# A minibinder against the acetylase RimI

The target is ribosomal protein S18 acetylase RimI from Marinococcus: MAVIIRPMKYKDLDRIREVARECWYDAYEGIIPLPAQEMYLSQAYNDEMLMRRISKHTSKVAEVDGEVIGFSDLGPIDDKRTCKMSALYLLPGHQSRGIGKQLFDETLMEEPNAKKIRVYIEEKNTRGQKFYEAQGFEKKEKLQGEFGGYQIPMLIMEKEM

The starting binder has 89 residues: VSEAERERRKRIALAAARQIAARRGVDARRIDVDDSDDEPLALAPDPDLWTGFEARVYVLGPDGEDAIALQIWVQVNPQGNVLALVRER

Folding the sequences together gives this model.
């Protein structure tokens, strides 16, 4: 099994939407109501948004045997040297093989000047929280997310670099 | 974004903050909405496309002065959709 981490390309856009949708349906059943999921997916993964990520963010894909099975997105460094990781997703069948750590590590290597990495994660997403804790993230604050007309308890988690 | 578009989105952010306060049972005396410039709290994946605002929801405090009950970071896209993060005091 050959695992390749590479930059996201415009040819990947349809596949990225498929991966994002499948990951969301799997991860957020019972956490985020489906109408809210569809609203977010349509707003965050349309062509305009994905093309901006390719041009302005550090966005990578994970390929297994030539098939894209995951992706990441790290926003640009700000004036406090903080970067927001807005996506780190792997298809359910690939989540326990260290590919997530590999994708995370290779994405961060592209921004060696960052002092802090921030994620916003659902309070009920305990699997995701455990992944980030294993990468050295700490829970910083509980907030309420509002999207799709629904209230979703969220956490801020941060990693000091 | 143009100034007119920013003002349109600011009105949407105010309406969203008002609805959020109402859903939480907050008896708002005043809601101030300002451009977000140094607060890094953002849920939307692309801050260049989503305009960010900070809303502060005030209630009557125990000393008779206005007190912040909620801080709300509101992001509005061109279609008028809203993502927000709410901090309760």
């Amino acid at each position: 099994m050959a695992v390749i981490i590479r930059p996201m390309k415009y040819k990947d856009l349809d596949r990225i939407r498929e991966v994002a949708r499948e990951c969301w349906y799997d991860a957020y059943e019972g956490i985020i109501p489906l109408p809210a999921q569809e609203m977010y997916l349509s707003q965050a993964y349309n062509d305009e948004m994905l093309m901006r990520r390719i041009s302005k963010h550090t966005s990578k894909v994970a390929e297994v045997d030539g098939e894209v099975i995951g992706f990441s997105d790290l926003g640009p460094i700000d004036d406090k040297r903080t970067c927001k990781m807005s996506a780190l997703y792997l298809l359910p069948g690939h989540q326990s093989r260290g590919i997530g750590k590999q994708l995370f590590d290779e994405t961060l290597m592209e921004e060696p000047n960052a002092k802090k990495i921030r994620v916003y994660i659902e309070e009920k997403n305990t699997r995701g929280q455990k992944f980030y804790e294993a990468q050295g993230f700490e829970k910083k604050e509980k907030l309420q997310g509002e999207f799709g007309g629904y209230q979703i308890p969220m956490l801020i988690m941060e990693k000091e670099m | 974004v143009s100034e007119a578009e920013r003002e349109r989105r600011k009105r949407i952010a105010l309406a969203a903050a008002r609805q959020i306060a109402a859903r939480r049972g907050v008896d708002a005396r005043r809601i101030d909405v300002d451009d977000s410039d140094d607060e890094p709290l953002a849920l939307a994946p692309d801050p260049d496309l989503w305009t960010g605002f900070e809303a502060r929801v005030y209630v009557l405090g125990p000393d008779g002065e206005d007190a912040i009950a909620l801080q709300i970071w509101v992001q509005v896209n061109p279609q008028g959709n809203v993502l927000a993060l709410v901090r309760e005091r």

The site spans a helical face of the target, including Tyr40, Gln43, Met49 and Arg52, and strands carrying Lys84, Tyr120 and Glu141 through Phe147. A long binder loop, roughly positions 38 to 50, runs across both. The binder's fourth strand pairs with the backbone of target Gln144 and Glu146, while Arg23 and Arg24 on its first helix form salt bridges with Glu146.

All structures and binding effects here are inferred by computation, and none is measured. Every swap is in the binder, and each trial is compared with the running best, initially the starting design.

## The long loop and the fourth strand

Trial 1. Can you tell whether swapping proline 40 to methionine, alanine 44 to leucine, isoleucine 68 to valine and leucine 83 to phenylalanine improves or worsens predicted binding?

Result: It improves it, and this design becomes the running best. Binder Met40 keeps the backbone hydrogen bond to target Tyr120 and now lies against target Asp78, Thr82, Cys83 and Lys84. Binder Leu44 trades a backbone bond to Lys84 for contact with target Tyr40, Gln43 and Ala44. Binder Phe83 still meets target Tyr40 and Phe147, and also reaches Met39 and Gln43. Position 68 has no steady contact. Larger nonpolar side chains plausibly cover more surface, though no single swap can be credited.

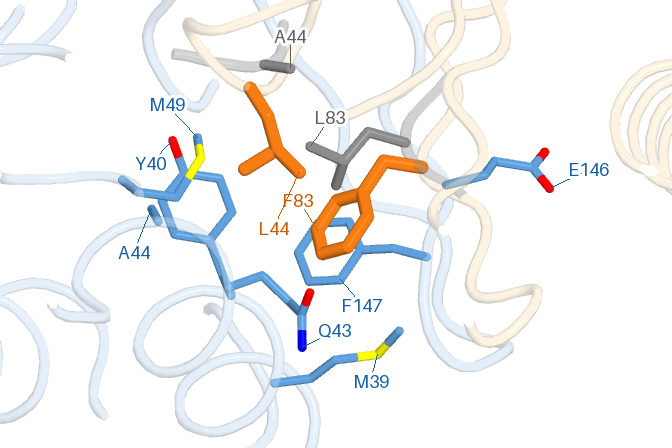
Leucine 83 to phenylalanine and alanine 44 to leucine near target Met39, Tyr40, Gln43 and Phe147, with old side chains gray, new ones orange and target residues blue. Only one of the repeated predictions is pictured each time, with dashes for its possible hydrogen bonds; some don't hold up in repeat predictions, and the text doesn't count them.

Trial 2. If leucine 49 to glutamine and leucine 85 to tyrosine were made, would predicted binding suffer?

Result: Yes, greatly. Binder Gln49 stays beside target Met49 and hydrogen bonds to Glu48, which leucine simply touched. Binder Tyr85 extends beyond target Tyr120 to Leu143 and Met154. However, binder Met40 leaves target Asp78, and binder Phe83 leaves target Gln43. The bulky ring may unsettle its neighbors, or position 49 may prefer a nonpolar group.

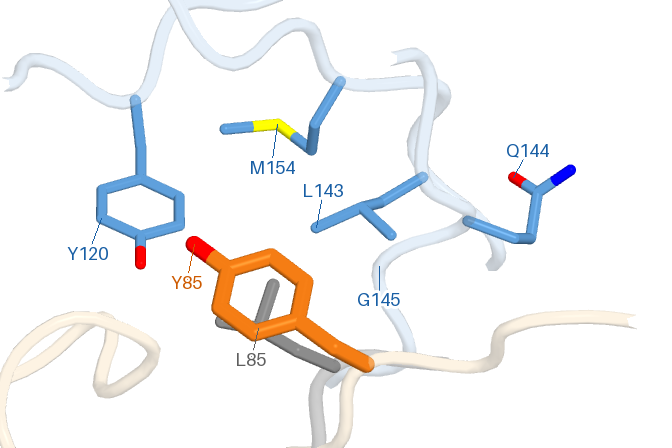
Leucine 85 to tyrosine beside target Tyr120, Leu143 and Met154.

Trial 3. Would aspartate 46 to asparagine and arginine 87 to glutamine help or hurt the modelled interaction?

Result: They hurt it badly. Binder Asn46 remains against target Met49 and Arg52 but gives up the salt bridge to Arg52. Binder Gln87 still touches target Leu143, with a hydrogen bond replacing the salt bridge to Glu141. Removing these charge pairs together may be costly, but the trial does not show that either is essential.

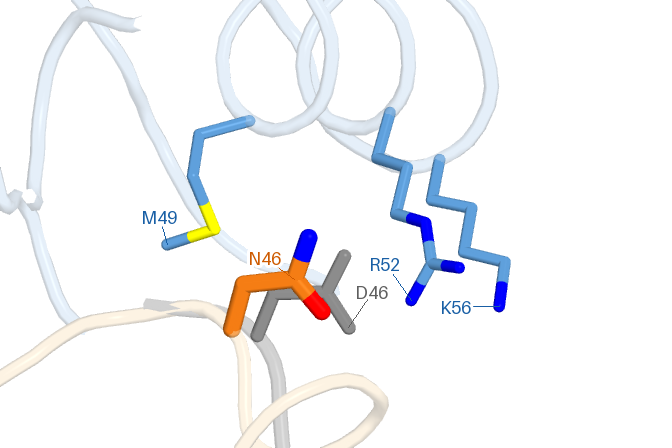
Aspartate 46 to asparagine near target Met49, Arg52 and Lys56.

Trial 4. Do arginine 24 to asparagine, alanine 42 to threonine and leucine 85 to phenylalanine weaken the predicted interaction?

Result: Yes, considerably. The short, neutral Asn24 of the binder loses arginine's salt bridge to target Glu146 and its contact with Gln144. Binder Thr42 keeps the backbone bond to target Lys84. Binder Phe85 spreads from target Tyr120 to Leu143, Gly145 and Met154, and, as with tyrosine there, binder Met40 leaves target Asp78. The lost charge and the larger ring are both plausible causes.

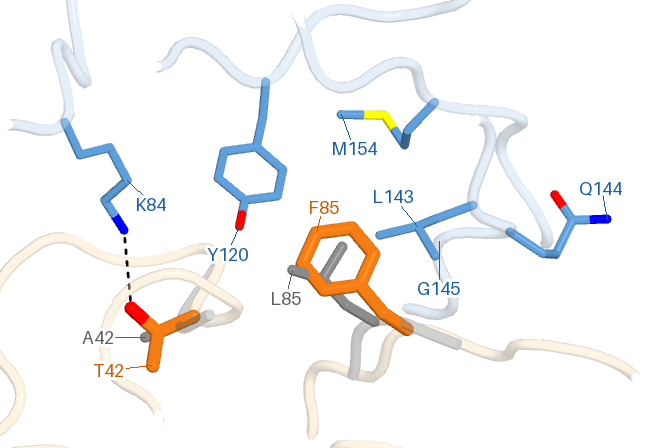
Leucine 85 to phenylalanine and alanine 42 to threonine near target Lys84, Tyr120, Leu143 and Met154.

## The loop along target Tyr120 and Gln43

Trial 5. Is the variant with aspartate 37 to glutamate, leucine 41 to glutamine and proline 78 to alanine predicted to be the better binder?

Result: Yes, it is predicted better and becomes the running best. Binder Leu41 only grazed target Arg118 and Tyr120, whereas Gln41 rests against Tyr120 and hydrogen bonds to it. A backbone bond to target Lys84 passes from binder Glu39 to Met40, and binder Leu85 gains target Leu143. Positions 37 and 78 have no steady contact. An amide seems to suit the polar tyrosine, although the other swaps could help by reshaping loops.

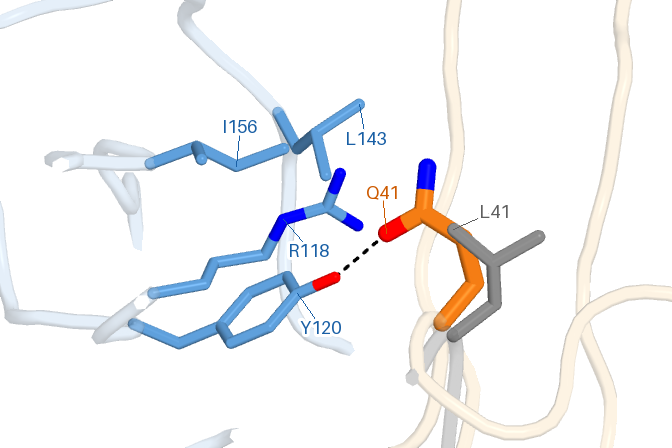
Leucine 41 to glutamine near target Arg118 and Tyr120.

Trial 6. How does a variant with alanine 42 to serine, leucine 43 to isoleucine, leucine 44 to lysine and arginine 87 to tryptophan fare against the running best?

Result: It is predicted to fare far worse. No reliable bound arrangement emerges, so the new contacts are unknown. Previously, binder Ala42 bonded through its backbone to target Lys84, Leu43 touched target Phe147, Leu44 lay on the target's helical face, and Arg87 paired with target Glu141. A charge at 44 or a broad ring at 87 might fit poorly.

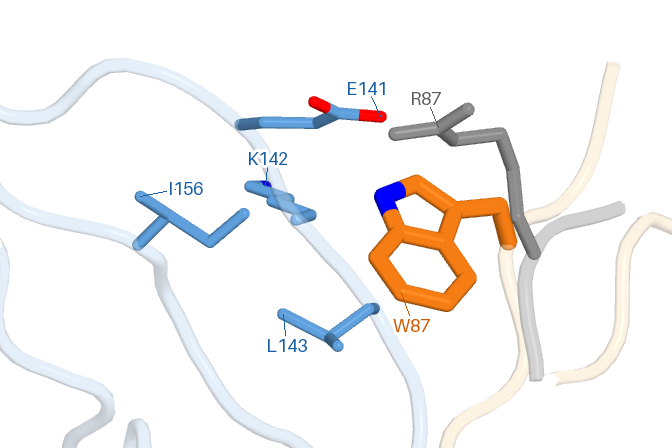
Arginine 87 to tryptophan near target Glu141, Leu143 and Ile156.

Trial 7. Can you tell whether arginine 23 to alanine, aspartate 38 to glutamine, proline 45 to tyrosine and tryptophan 50 to tyrosine improve or worsen predicted binding?

Result: They worsen it sharply. Binder Ala23 cannot keep the salt bridge to target Glu146, and position 38 stays marginal. Binder Tyr45 loses proline's hold on target Met49, Arg53 and His57. Binder Tyr50 hydrogen bonds to target Gln43, which tryptophan lay against, and touches Met49. Binder Met40 also loses target Asp78, Cys83 and its bond to Lys84, suggesting that the loop shifts without its rigid proline.

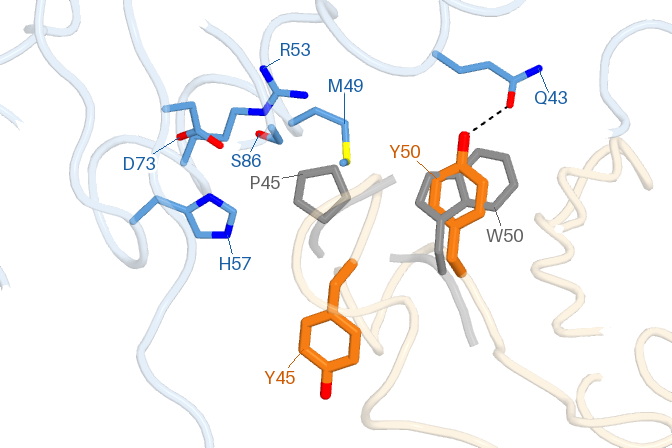
Proline 45 to tyrosine and tryptophan 50 to tyrosine near target Gln43, Met49, Arg53 and His57.

## The target's helical face and strand edge

Trial 8. If aspartate 48 to alanine, phenylalanine 83 to tyrosine and valine 86 to isoleucine were made, would predicted binding suffer?

Result: Yes, severely. Binder Ala48 forfeits the salt bridges to target Arg52 and Lys56. Binder Tyr83 keeps target Phe147 but loses Met39, Tyr40 and Gln43, perhaps because its hydroxyl is awkward in that largely nonpolar patch. Binder Ile86 preserves the backbone pairing with target Gln144, while binder Met40 loosens as in the previous trial.

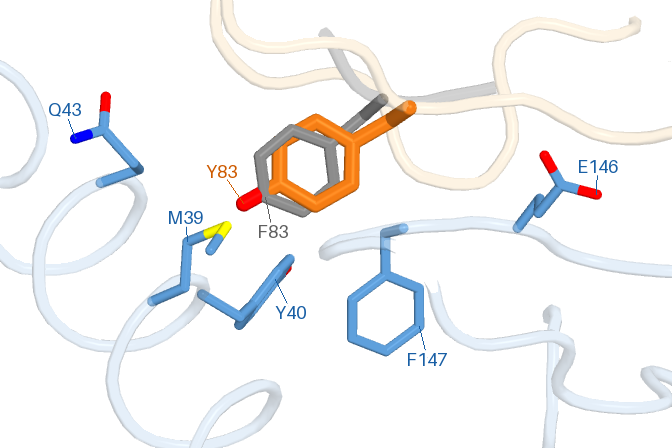
Phenylalanine 83 to tyrosine near target Met39, Tyr40, Gln43 and Phe147.

Trial 9. Would leucine 44 to glutamate and aspartate 46 to asparagine help or hurt the modelled interaction?

Result: Neither, really, and the running best stays. The binder shifts on the target. Its Glu44 leaves target Tyr40, Gln43 and Ala44 for His57, Ser86 and a salt bridge with Lys84, though it nears the like-charged Asp73. Binder Asn46 keeps target Met49 and Arg52 and bonds to the backbone of Glu48. Binder Met40 moves toward target Leu143 and Ile156. Gains and losses appear to balance, and asparagine 46 is tolerated in this setting.

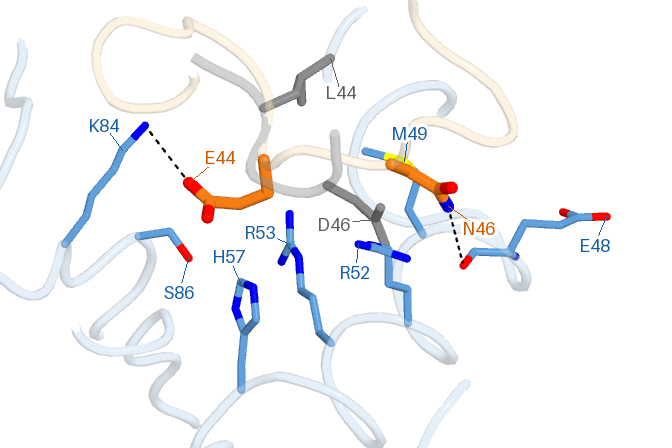
Leucine 44 to glutamate and aspartate 46 to asparagine near target Glu48, Arg52, His57 and Lys84.

Trial 10. Do leucine 49 to phenylalanine, leucine 85 to isoleucine and arginine 87 to tyrosine weaken the predicted interaction?

Result: Yes, by a wide margin. The binder finds no dependable placement, so contacts cannot explain the loss. Before, its Leu49 met target Glu48, Met49 and Arg52, its Leu85 met Tyr120 and Leu143, and its Arg87 met Glu141 and Leu143. The new rings or isoleucine's branching may fit these surfaces badly.

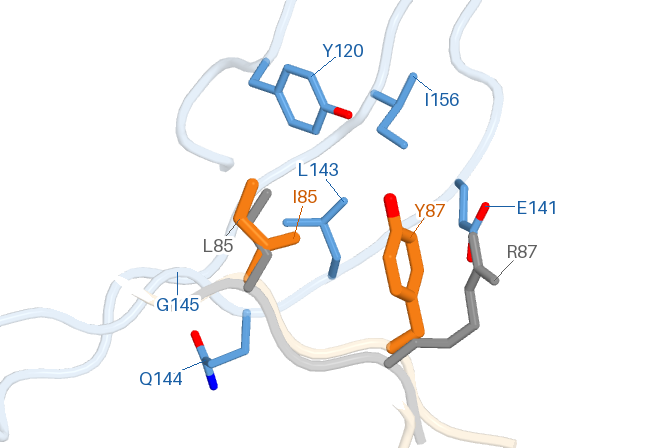
Leucine 85 to isoleucine and arginine 87 to tyrosine near target Tyr120, Glu141 and Leu143.

## Around binder positions 40 and 83

Trial 11. Is the variant with methionine 40 to phenylalanine, glutamine 41 to glycine, leucine 44 to alanine and phenylalanine 83 to leucine predicted to be the better binder?

Result: No, it is predicted far worse. Binder Phe40 abandons methionine's niche at target Asp78, Thr82, Cys83 and Lys84, touching only Ile156. Binder Gly41 and Ala44 offer just backbone bonds, to target Tyr120 and Lys84 respectively. Binder Leu83 keeps target Tyr40 and Phe147 but loses Met39 and Gln43. Much of the side-chain contact added earlier disappears, which likely explains the drop.

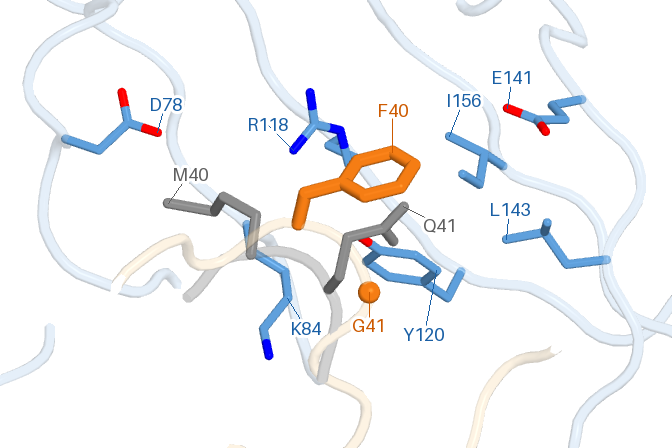
Methionine 40 to phenylalanine and glutamine 41 to glycine near target Asp78, Lys84, Tyr120 and Ile156.

Trial 12. How does a variant with alanine 15 to glutamate, methionine 40 to arginine and phenylalanine 83 to leucine fare against the running best?

Result: It is predicted to fare worse. Binder Arg40 forms a salt bridge with target Asp78, but sits near the positive Lys80 and Arg118 and loses Thr82, Cys83 and Lys84. Repulsion may offset the new pairing. Binder Leu83 again covers less than phenylalanine, meeting only target Met39 and Phe147. Position 15 has no steady contact.

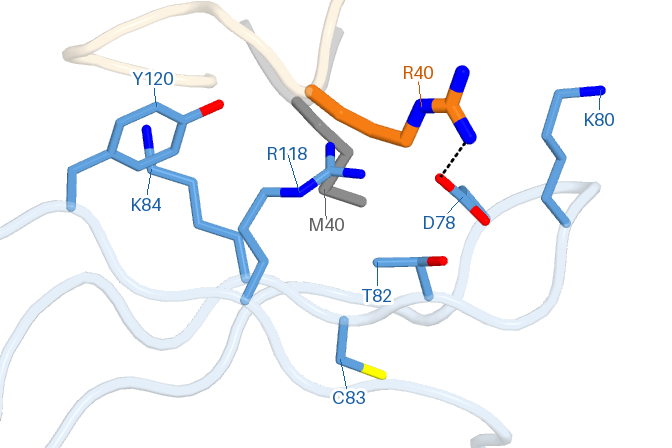
Methionine 40 to arginine near target Asp78, Lys80, Lys84 and Arg118.

Trial 13. Can you tell whether isoleucine 20 to leucine, leucine 44 to arginine and phenylalanine 83 to glutamine improve or worsen predicted binding?

Result: They worsen it greatly. Binder Leu20 touches target Glu146 as isoleucine did. Binder Arg44 finds no lasting partner, and Gln83 keeps only target Phe147. Both therefore let go of target Tyr40 and Gln43, a patch that seems to prefer nonpolar cover. New contacts elsewhere in the loop do not compensate.

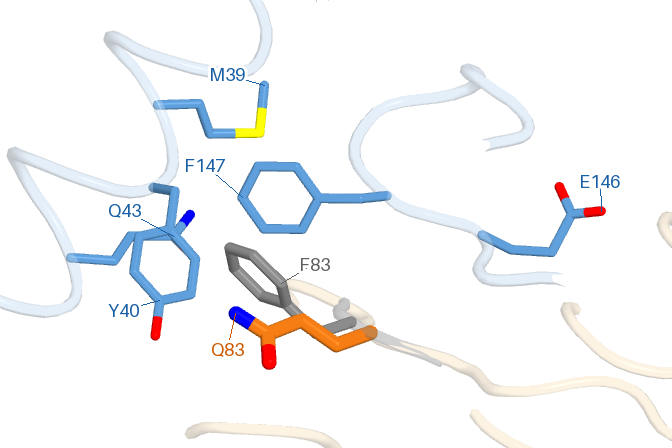
Phenylalanine 83 to glutamine near target Met39, Tyr40, Gln43 and Phe147.

Trial 14. If methionine 40 to tyrosine, leucine 43 to phenylalanine, asparagine 81 to phenylalanine and arginine 87 to histidine were made, would predicted binding suffer?

Result: Yes, heavily. Binder Tyr40 keeps only a backbone bond to target Lys84, so the niche again seems unsuited to a ring. Binder Phe43 moves from target Phe147 to Met154, and binder Phe81 touches target Gln43 without asparagine's hydrogen bond. Binder His87 hydrogen bonds to target Glu141 but loses the salt bridge and Leu143. Binder Gln41 also releases target Tyr120.

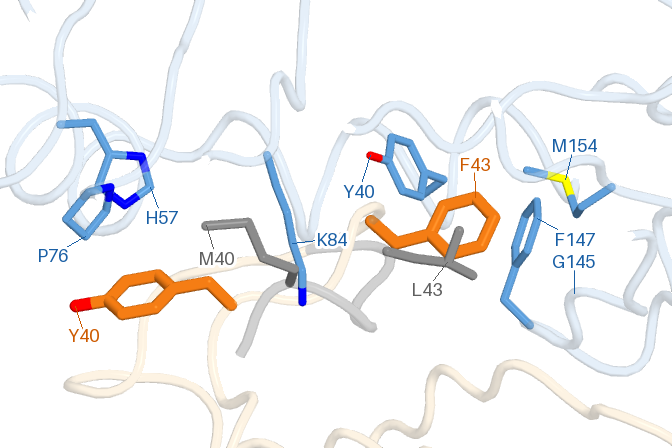
Methionine 40 to tyrosine and leucine 43 to phenylalanine near target Lys84, Phe147 and Met154, with the old binder laid onto the new pose.

## The rim and the fourth strand

Trial 15. Would glutamate 39 to glutamine and glycine 52 to leucine help or hurt the modelled interaction?

Result: They help, and this design becomes the running best. Binder Gln39 merely brushes target Lys84, where glutamate had no steady contact, and position 52 has none before or after. Binder Asn81 gains contact with target Gln43, while a few loop contacts fade. These changes do not explain the gain. Leucine may steady the binder's second strand, since it generally suits strands better than glycine.

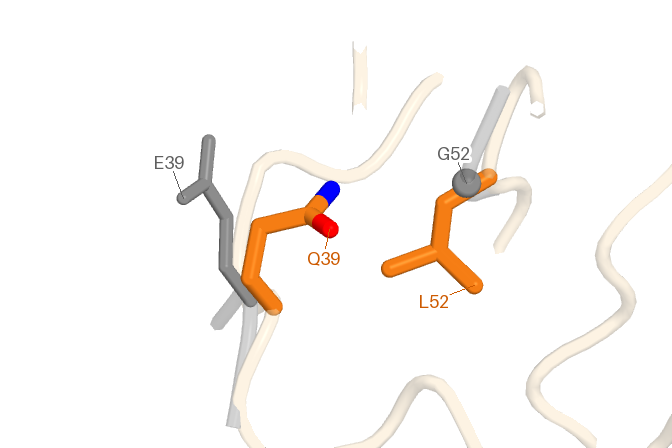
Glutamate 39 to glutamine and glycine 52 to leucine, with no target residue close enough to draw.

Trial 16. Do phenylalanine 83 to methionine and arginine 87 to methionine weaken the predicted interaction?

Result: No, it is essentially unaffected, and the running best stays. Binder Met83 retains target Met39, Tyr40 and Gln43 but loses Phe147, which binder Leu43 picks up. Binder Met87 lies along target Glu141 and Leu143 without a salt bridge. That charge pair is thus dispensable here, and a long, flexible side chain may matter more.

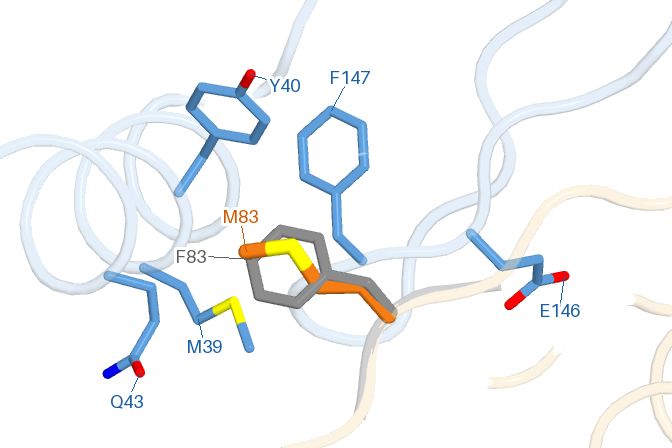
Phenylalanine 83 to methionine near target Met39, Tyr40, Gln43 and Phe147.

## What this target wants from a binder

The best design overall carries the swaps of trials 1, 5 and 15. It is predicted to bind far better than the start, with a confidently modelled interface.

Its sequence is: VSEAERERRKRIALAAARQIAARRGVDARRIDVDDSEDQMQALLPDPDLWTLFEARVYVLGPDGEDAVALQIWVQVNAQGNVFALVRER

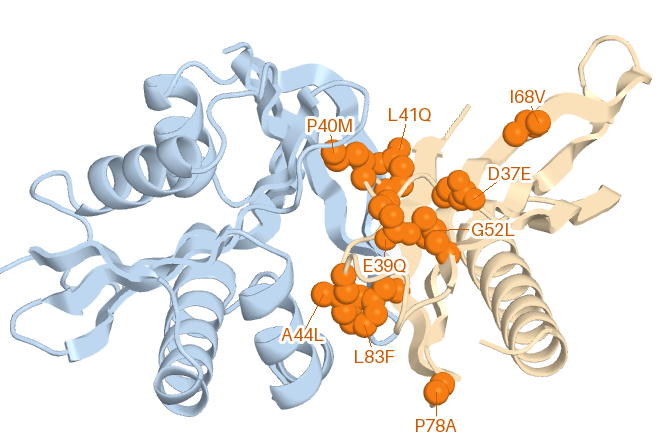
The whole final complex, with the target pale blue, the binder pale orange and side chains that differ from the start as orange spheres.

Because swaps come in groups, each preference is an inference. In the binder's loop, the predictions favor a flexible, uncharged methionine at 40 against target Thr82, Cys83 and Lys84, and a glutamine at 41 bonding to target Tyr120. Leucine at 44 covers target Tyr40 and Gln43, though glutamate is tolerated in a shifted pose. Binder Asp48 complements target Arg52 and Lys56, with nonpolar Leu49 alongside, while the charge at 46 appears more negotiable.

On the binder's fourth strand, the predictions favor backbone pairing from positions 84 and 86 to target Glu146 and Gln144. Position 83 suits phenylalanine or methionine, 85 suits leucine, and 87 suits a long arginine or methionine reaching target Glu141 and Leu143. They also favor keeping binder Arg23 and Arg24 beside target Glu146, and binder Asn77 and Asn81 bonded to target Gln43.

The predictions argue against rings at binder positions 40, 85 and 87, positive charges at 40 and 44, and polar groups at 83. They also warn against simply adding contacts, since a larger side chain can reach more of the target while the design as a whole is predicted to bind less well.